Mutating a minibinder against a dinitrogenase cofactor biosynthesis domain

The target is a dinitrogenase iron-molybdenum cofactor biosynthesis domain-containing protein from Desulfurococcaceae.

Target sequence: MRVALPVAESRGVLYLIPHFGRAGKFAVVEVSDGWRVVEVFDNPGLRLEGRGRAEAIAEALSAREVSTVIVYEVGPGAFSHLKARGFRILGFKEKPKAPVKLETVLEEFEKGGLVELEQPNEEEHG

Starting binder sequence: QLLKPATPEEKEKLRKIFRDLMRERRRKKKFRTKEEEEEFRKEQREIRDSFEALVKSVENEEDLKRLRKWVLKQYQKEIKEIEKEN

Predicted structure:
Amino acid sequence: MRVALPVAESRGVLYLIPHFGRAGKFAVVEVSDGWRVVEVFDNPGLRLEGRGRAEAIAEALSAREVSTVIVYEVGPGAFSHLKARGFRILGFKEKPKAPVKLETVLEEFEKGGLVELEQPNEEEHG
Amino acid sequence: QLLKPATPEEKEKLRKIFRDLMRERRRKKKFRTKEEEEEFRKEQREIRDSFEALVKSVENEEDLKRLRKWVLKQYQKEIKEIEKEN
Repeated sequence: MRVALPVAESRGVLYLIPHFGRAGKFAVVEVSDGWRVVEVFDNPGLRLEGRGRAEAIAEALSAREVSTVIVYEVGPGAFSHLKARGFRILGFKEKPKAPVKLETVLEEFEKGGLVELEQPNEEEHG
Repeated sequence: QLLKPATPEEKEKLRKIFRDLMRERRRKKKFRTKEEEEEFRKEQREIRDSFEALVKSVENEEDLKRLRKWVLKQYQKEIKEIEKEN
């Protein structure tokens, strides 16, 4: 199956970005017996606001046959849009210390350590 | 509506804040073993790399303000936790 994560790259290493819709890029990962990154693409909503941002992201993910996302945190607007489009939204039971490498996130996913979020989990930052 | 762009100058201000936080984080940490020190140094490198990835990815002023708040909250908390461990 395909999952997507909001990411950024430094020195060849991908990191999970804390804010779902504000990442510069998304990684698409094929998960079967193991995992591999099959694409990294620019966030099409990065310069948009609110509903337009969430819709552009959801459309781009759907076009890549992604219906599951893994997040560090997600805000109410993005959560509502993704759920309305039938996405599964996976997160951490307890948020790990950021930054988190993509590899670490996918290892946690493979061993069943992630949970489906039932509500947005973005903290108010002011 | 398009968001106001993040400028290189504002990004550099955030980098300076981050560098000061990382210096303080390192200064406050006391190591019991050489292995603990090496693991901490590896963690510091990863934090710096991930921070640079985050800053490069930010394109608008509002997202930069949110990142600044997050960086301050996250690492001031960590520094306080390190002080308690000492």

All structures and binding effects here are computed, and only experiments could confirm them.

Is binding impaired by Q1N? No, it is predicted to be preserved. Gln1, at the binder's tip, only grazes target Glu49, and the shorter asparagine finds no lasting partner. So marginal a contact seems dispensable, and the starting design remains the parent sequence.

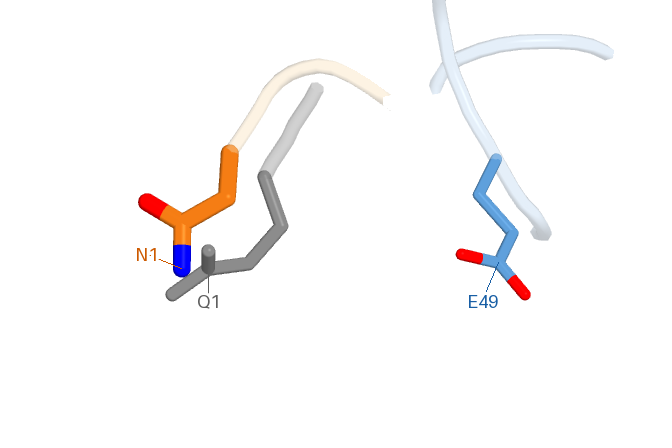
Q1N near target Glu49, with the old side chain gray, the new one orange and target residues blue. The close-ups each come from a single predicted structure, whose polar contacts are dashed; a bond that most other predictions lack is treated as absent in the text.

Which better describes the A53F/Q74G candidate: a stronger binder than the parent sequence, or a weaker one? A weaker one, by prediction. Ala53, in the binder's second helix, nestles against target Ala8 and Glu9, while Gln74, in the third, skims target Lys97 and Ala98. The candidate cannot be placed reliably. Phenylalanine could crowd the interface and glycine could loosen its helix, but this pair cannot separate those effects.

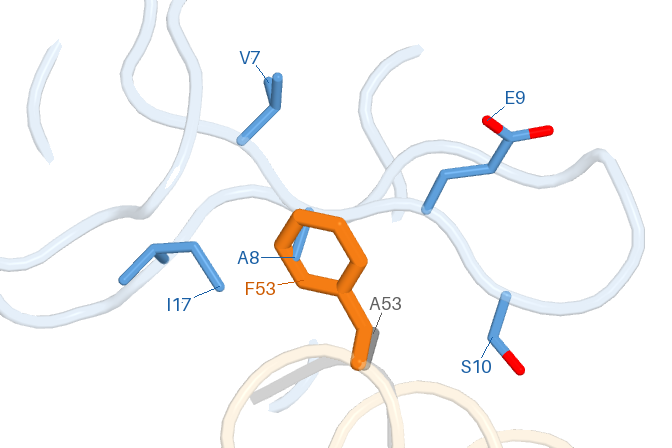
A53F laid onto the parent's pose, near target Ala8, Glu9 and Ser10.

Does A53F alone undermine what the parent sequence does well? Yes, it is predicted to weaken binding. Again no dependable pose emerges, so this mutation is enough to do harm. The binder's alanine lies against a target strand, where there is probably no room for a ring.

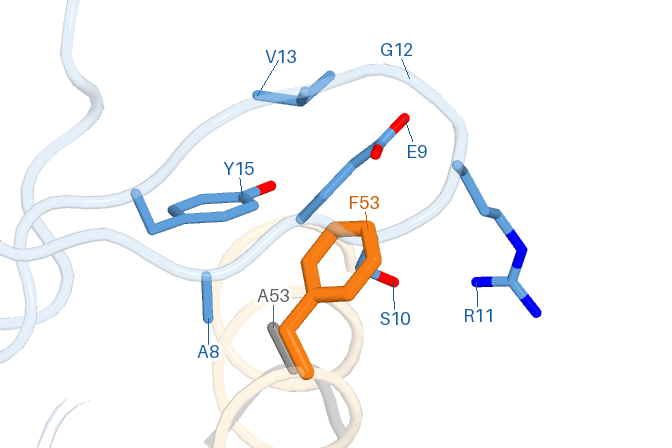
A53F laid onto the parent's pose, near target Ala8, Glu9 and Tyr15.

What effect does D49S/E78T have on affinity? Predicted affinity decreases. From the second helix, binder Asp49 forms a salt bridge with target Arg11, hydrogen-bonds to the Ser10 backbone and touches Tyr15. Binder Glu78 rests against target Lys97. The new pose is uncertain, and although removing acids beside basic residues is a plausible cause, neither mutation can be singled out.

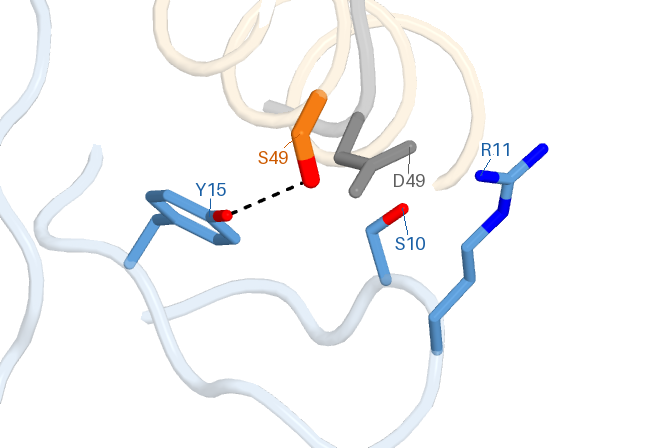
D49S beside target Ser10, Arg11 and Tyr15.

With L3R, is binding tightened or loosened? Seemingly neither, in the prediction. Leu3, in the binder's opening loop, leans on target Glu49. Arginine could in principle pair with that acid, but the modelled pose is too uncertain to show it, and the mutation is not kept.

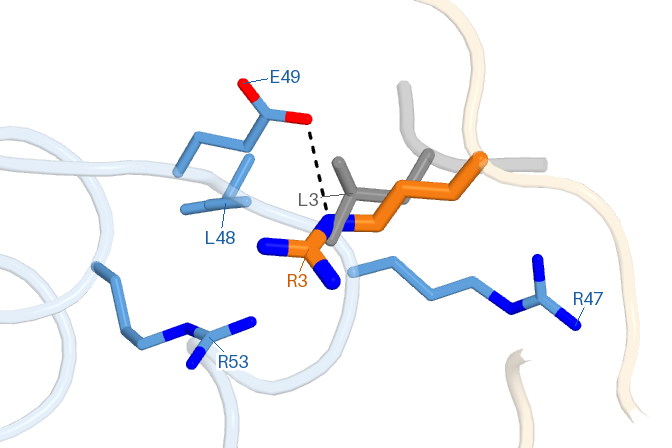
L3R near target Arg47, Leu48 and Glu49.

If E43G/E46F were the only difference from the parent sequence, would binding remain the same? No, it is expected to decrease. Glu43 and Glu46, in the binder's second helix, form salt bridges with target Lys97 and Lys101, respectively. Neither replacement can supply that charge, and glycine favors helices poorly. Either change might explain the setback, as the candidate has no trustworthy pose.

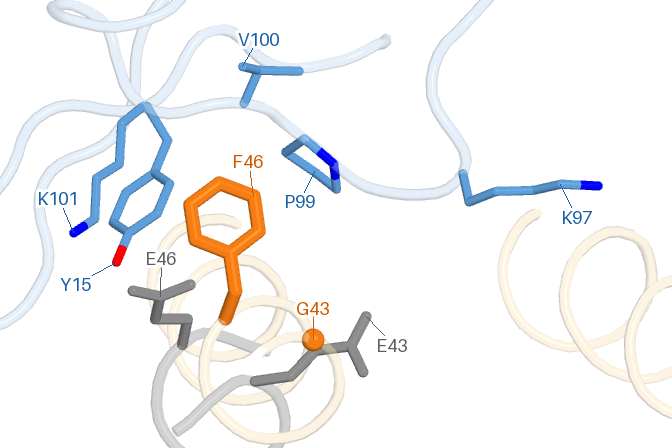
E43G/E46F near target Lys97, Pro99 and Lys101.

Is binding impaired by S50K/S57N? Yes, it is predicted to be. In the second helix, binder Ser50 fits against target Tyr15 and Pro99, while binder Ser57 brushes target Arg22, Gly24 and Leu46. Larger side chains may not fit these spots, though without a reliable pose that remains a guess.

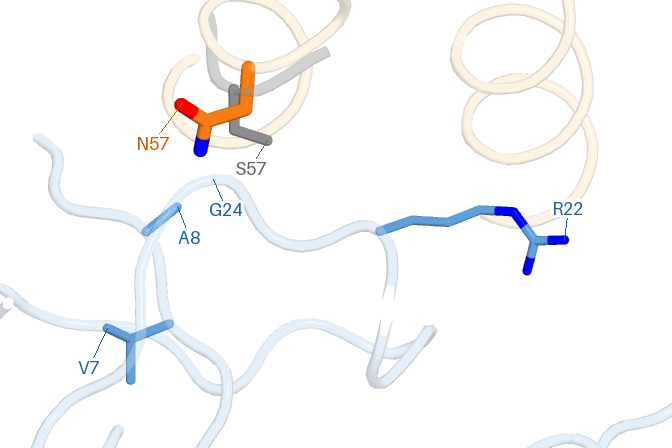
S57N laid onto the parent's pose, near target Ala8, Arg22 and Gly24.

Is the D63Q candidate a stronger binder than the parent sequence, or a weaker one? A much stronger one, by prediction. Asp63, in the binder's third helix, forms salt bridges with target Arg22 and Arg53. The longer, neutral glutamine instead hydrogen-bonds to the backbone of Arg22 and touches target Leu46. Binder Glu46 loses target Lys101, but binder Ile47, Ala53 and Leu54 gain contact with target Ala98, Tyr15 and Pro99, respectively. The benefit may come from this closer seating of the second helix. This candidate becomes the parent sequence.

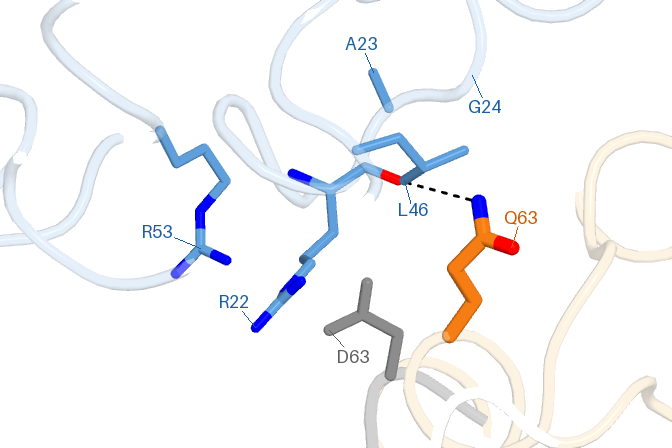
D63Q among target Arg22, Leu46 and Arg53.

Does Q1N/L54Y undermine what the parent sequence does well? No, it builds on it, with stronger predicted binding. Leu54, in the binder's second helix, sits against target Ile17, Pro18 and Pro99. Tyrosine keeps that packing and reaches target His19, hydrogen-bonding to its side chain and backbone. Binder Asn1 has no lasting contact, and Q1N made no difference earlier, so the tyrosine probably supplies the gain. Both mutations are carried forward.

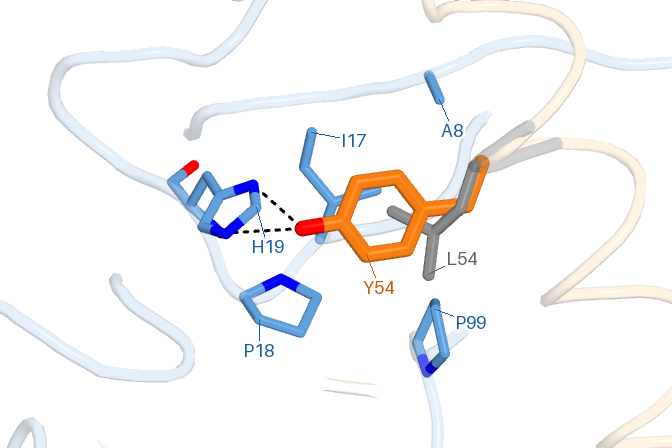
L54Y against target Ile17, Pro18, His19 and Pro99.

How does E62K affect affinity? Predicted affinity falls sharply. In this parent sequence, Glu62 of the binder's third helix forms a salt bridge with target Arg22. Lysine still touches the arginine but sets like charges together, and binder Tyr54 loses its side-chain hydrogen bond and packing with target His19. Repulsion may be disturbing the neighboring interface.

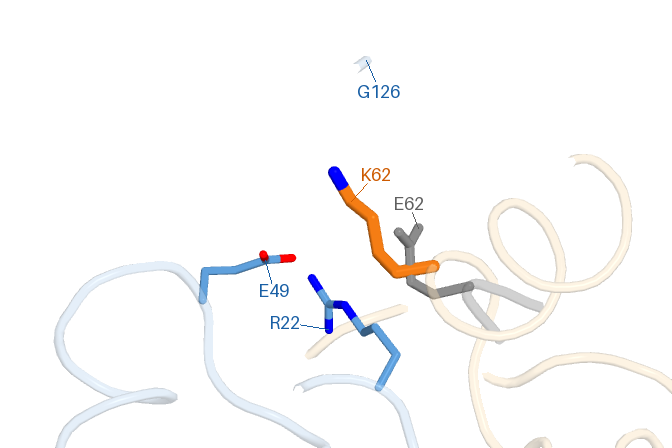
E62K near target Arg22.

With E43K/Y54R, is binding tightened or loosened? Greatly loosened, by the look of the prediction. Binder Glu43 pairs with target Lys97, which a lysine would be expected to repel. Arginine at binder position 54 replaces the ring that lies along target Ile17, Pro18 and His19. Both are plausible liabilities, but no credible pose is available to confirm either.

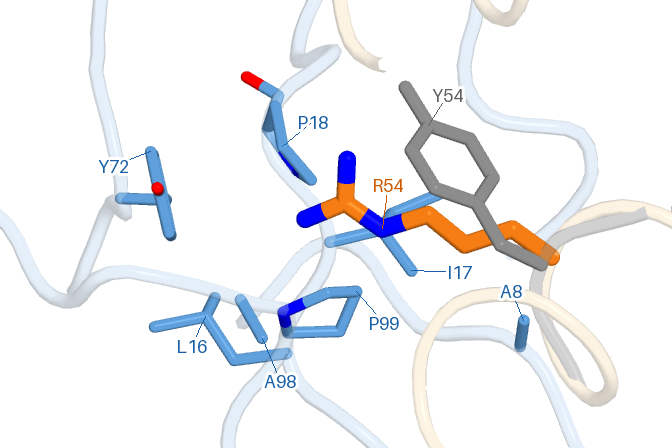
Y54R laid onto the parent's pose, near target Ile17, Pro18 and Pro99.

If Q63D/Q76K were the only difference from the parent sequence, would binding remain the same? No, it is predicted to increase. Binder position 63 gives up glutamine's backbone hydrogen bond and regains salt bridges with target Arg22 and Arg53. Position 76, further along the same helix, makes no lasting contact before or after. The pose shifts, bringing binder Leu3 against target Leu48 and Glu49, and binder Glu46 back to target Lys101.

Since removing Asp63 helped earlier, the preference here may depend on context, which now includes binder Tyr54 and Lys76. Neither mutation can be credited alone, and both enter the parent sequence.

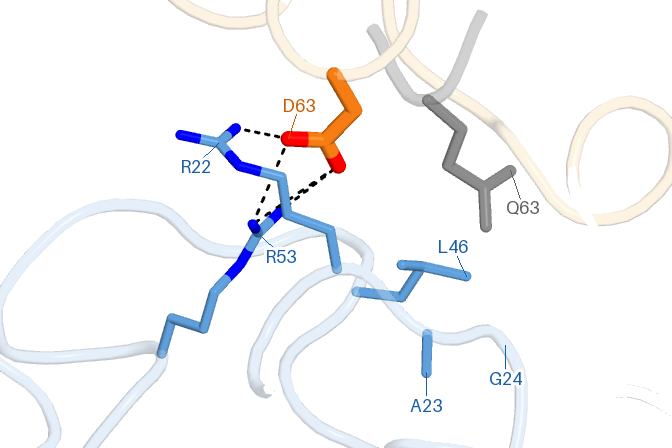
Q63D among target Arg22, Leu46 and Arg53.

Is binding impaired by E78D? Yes, according to the prediction. Glu78, in the binder's third helix, now only skims target Lys97 and Ala98. Aspartate gains a salt bridge with Lys97, but binder Arg66 loses its bridge to target Glu73 and its packing against Glu122, and binder Leu3 leaves target Leu48. The local gain appears to be outweighed by losses elsewhere.

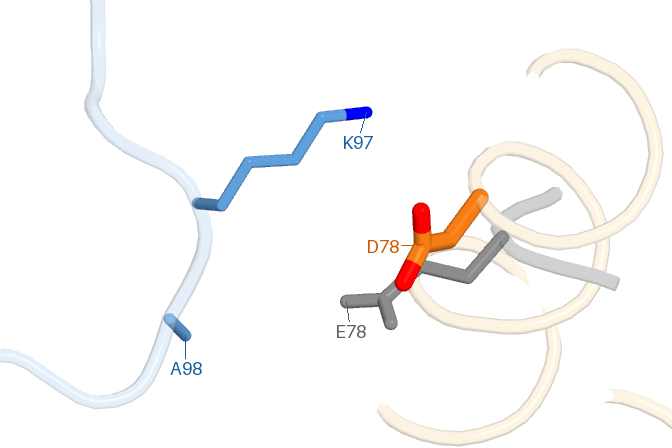
E78D beside target Lys97 and Ala98.

Does R66Y make a stronger binder than the parent sequence, or a weaker one? A weaker one, as modelled. From the third helix, binder Arg66 forms salt bridges with target Glu73 and Glu122 and hydrogen-bonds to the Glu123 backbone. Tyrosine hydrogen-bonds to Glu73 and touches target His125, but cannot pair charges. Binder Tyr54 and Trp70 also lose hold of target His19. Arginine's charge and reach seem worth its closeness to the positive target Arg22.

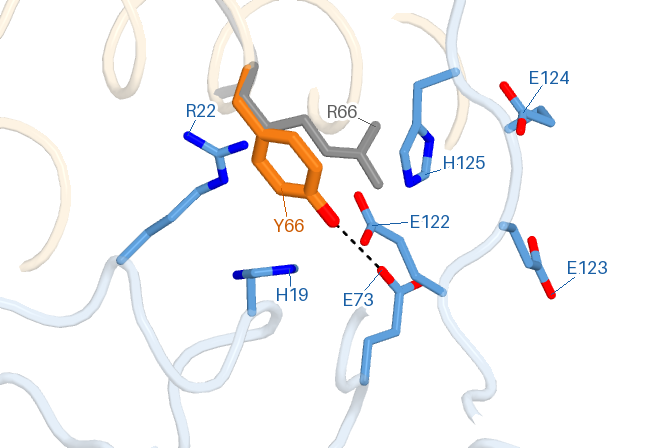
R66Y among target His19, Arg22, Glu73 and Glu122.

Does I47M/E78D undermine what the parent sequence does well? Yes, predicted binding is weaker. Methionine in the binder's second helix touches target Pro99 just as isoleucine does. Binder Asp78 again pairs with target Lys97, while binder Arg66 and Lys73 lose their bonds to target Glu123. E78D is unfavorable alone, so methionine need not be at fault, but it brings no rescue.

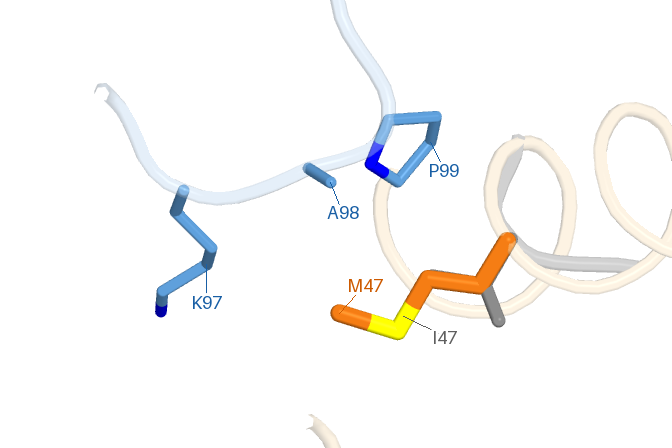
I47M near target Lys97, Ala98 and Pro99.

What does S57Y/E59D do to affinity? Predicted affinity drops steeply. Binder Ser57 lies lightly against target Gly24 and Leu46. Glu59, in the loop after the binder's second helix, touches Leu46 and forms a salt bridge with target Arg47. Tyrosine may be too bulky or aspartate too short, but the pose is too doubtful to tell.

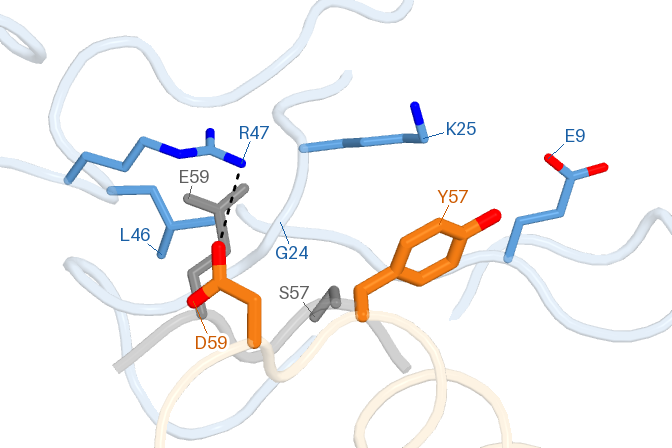
S57Y/E59D near target Gly24, Leu46 and Arg47.

With E62D, is binding tightened or loosened? Seemingly neither, as computed. Binder Glu62 now only brushes target Arg22, and aspartate does the same. Together with E62K, this suggests that charge matters more than length here. The parent sequence stays unchanged.

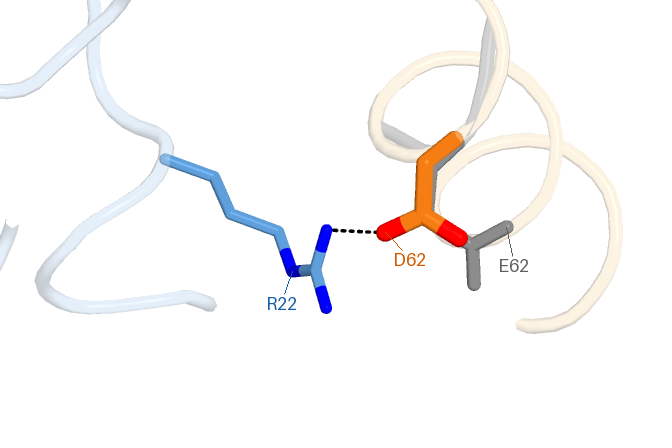
E62D beside target Arg22.

If S50I/Y54R were the only difference from the parent sequence, would binding remain the same? No, it is expected to decrease. The binder adopts a different pose, in which its Ile50 keeps target Tyr15 but trades Pro99 for Ala8 and Ser10. Binder Arg54 touches only target Pro99, abandoning Ile17, Pro18 and His19. Losing tyrosine's anchorage is a likely factor, though the mutations are not separated.

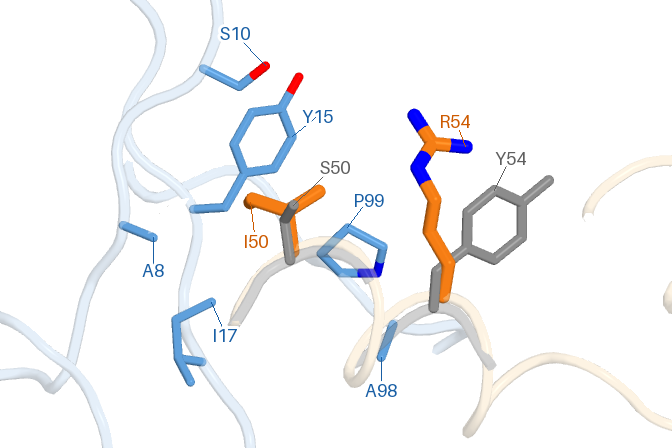
S50I/Y54R with the old binder laid onto the new pose, near target Ala8, Tyr15, Ile17 and Pro99.

Is binding impaired by Y54S/R66N? Yes, severely, in the prediction. Binder Ser54 merely grazes target Ala8 and Ile17, and binder Asn66 touches only target Arg22. Both positions lose target His19, and the salt bridges to target Glu73 and Glu122 disappear. These shorter side chains apparently cannot span the gap, although their separate costs are unknown.

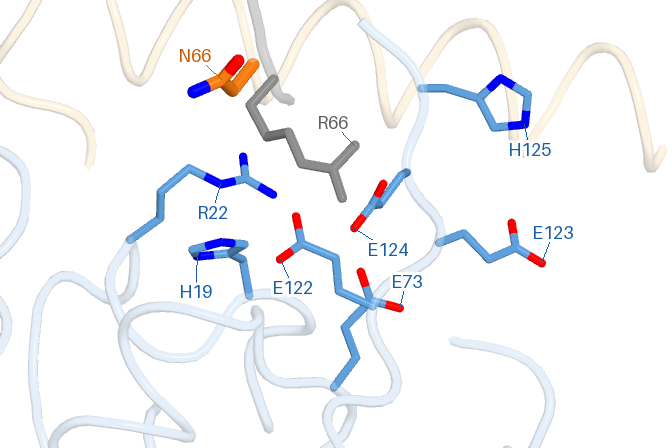
R66N near target His19, Arg22, Glu73 and Glu122.

The best design overall is the Q63D/Q76K candidate, which differs from the start by Q1N/L54Y/Q76K and is predicted to bind far better, with a confidently modelled interface.

Final binder sequence: NLLKPATPEEKEKLRKIFRDLMRERRRKKKFRTKEEEEEFRKEQREIRDSFEAYVKSVENEEDLKRLRKWVLKQYKKEIKEIEKEN

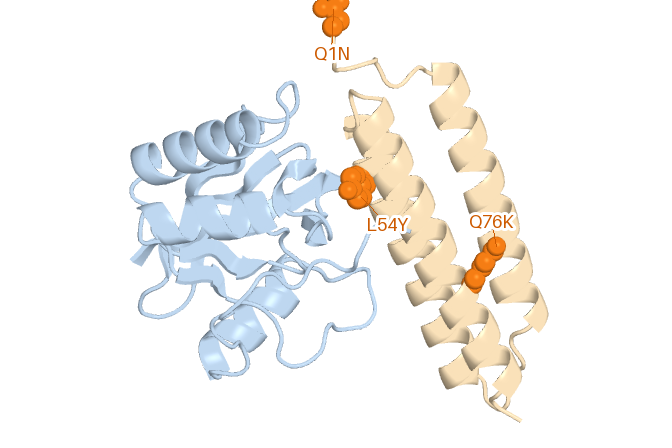
The final complex, with the target pale blue, the binder pale orange and side chains that differ from the start as orange spheres.

What does this target want from a binder? The predictions favor a ring with a hydrogen-bonding tip at binder position 54, where tyrosine covers target Ile17, Pro18 and His19, supported by binder Trp70. They favor a long, positive side chain at binder position 66, reaching target Glu73 and Glu122. Acids at binder positions 43, 46, 49 and 59 match target Lys97, Lys101, Arg11 and Arg47, respectively, though these are only tested in paired mutations. Binder position 63 can use aspartate or glutamine beside target Arg22, depending on context.

The predictions also favor a small residue at binder position 53 and, less certainly, at 50 and 57. They argue against lysine at binder position 62, against replacing binder Tyr54 or Arg66, and against shortening binder Glu78 to win a salt bridge at the expense of contacts elsewhere.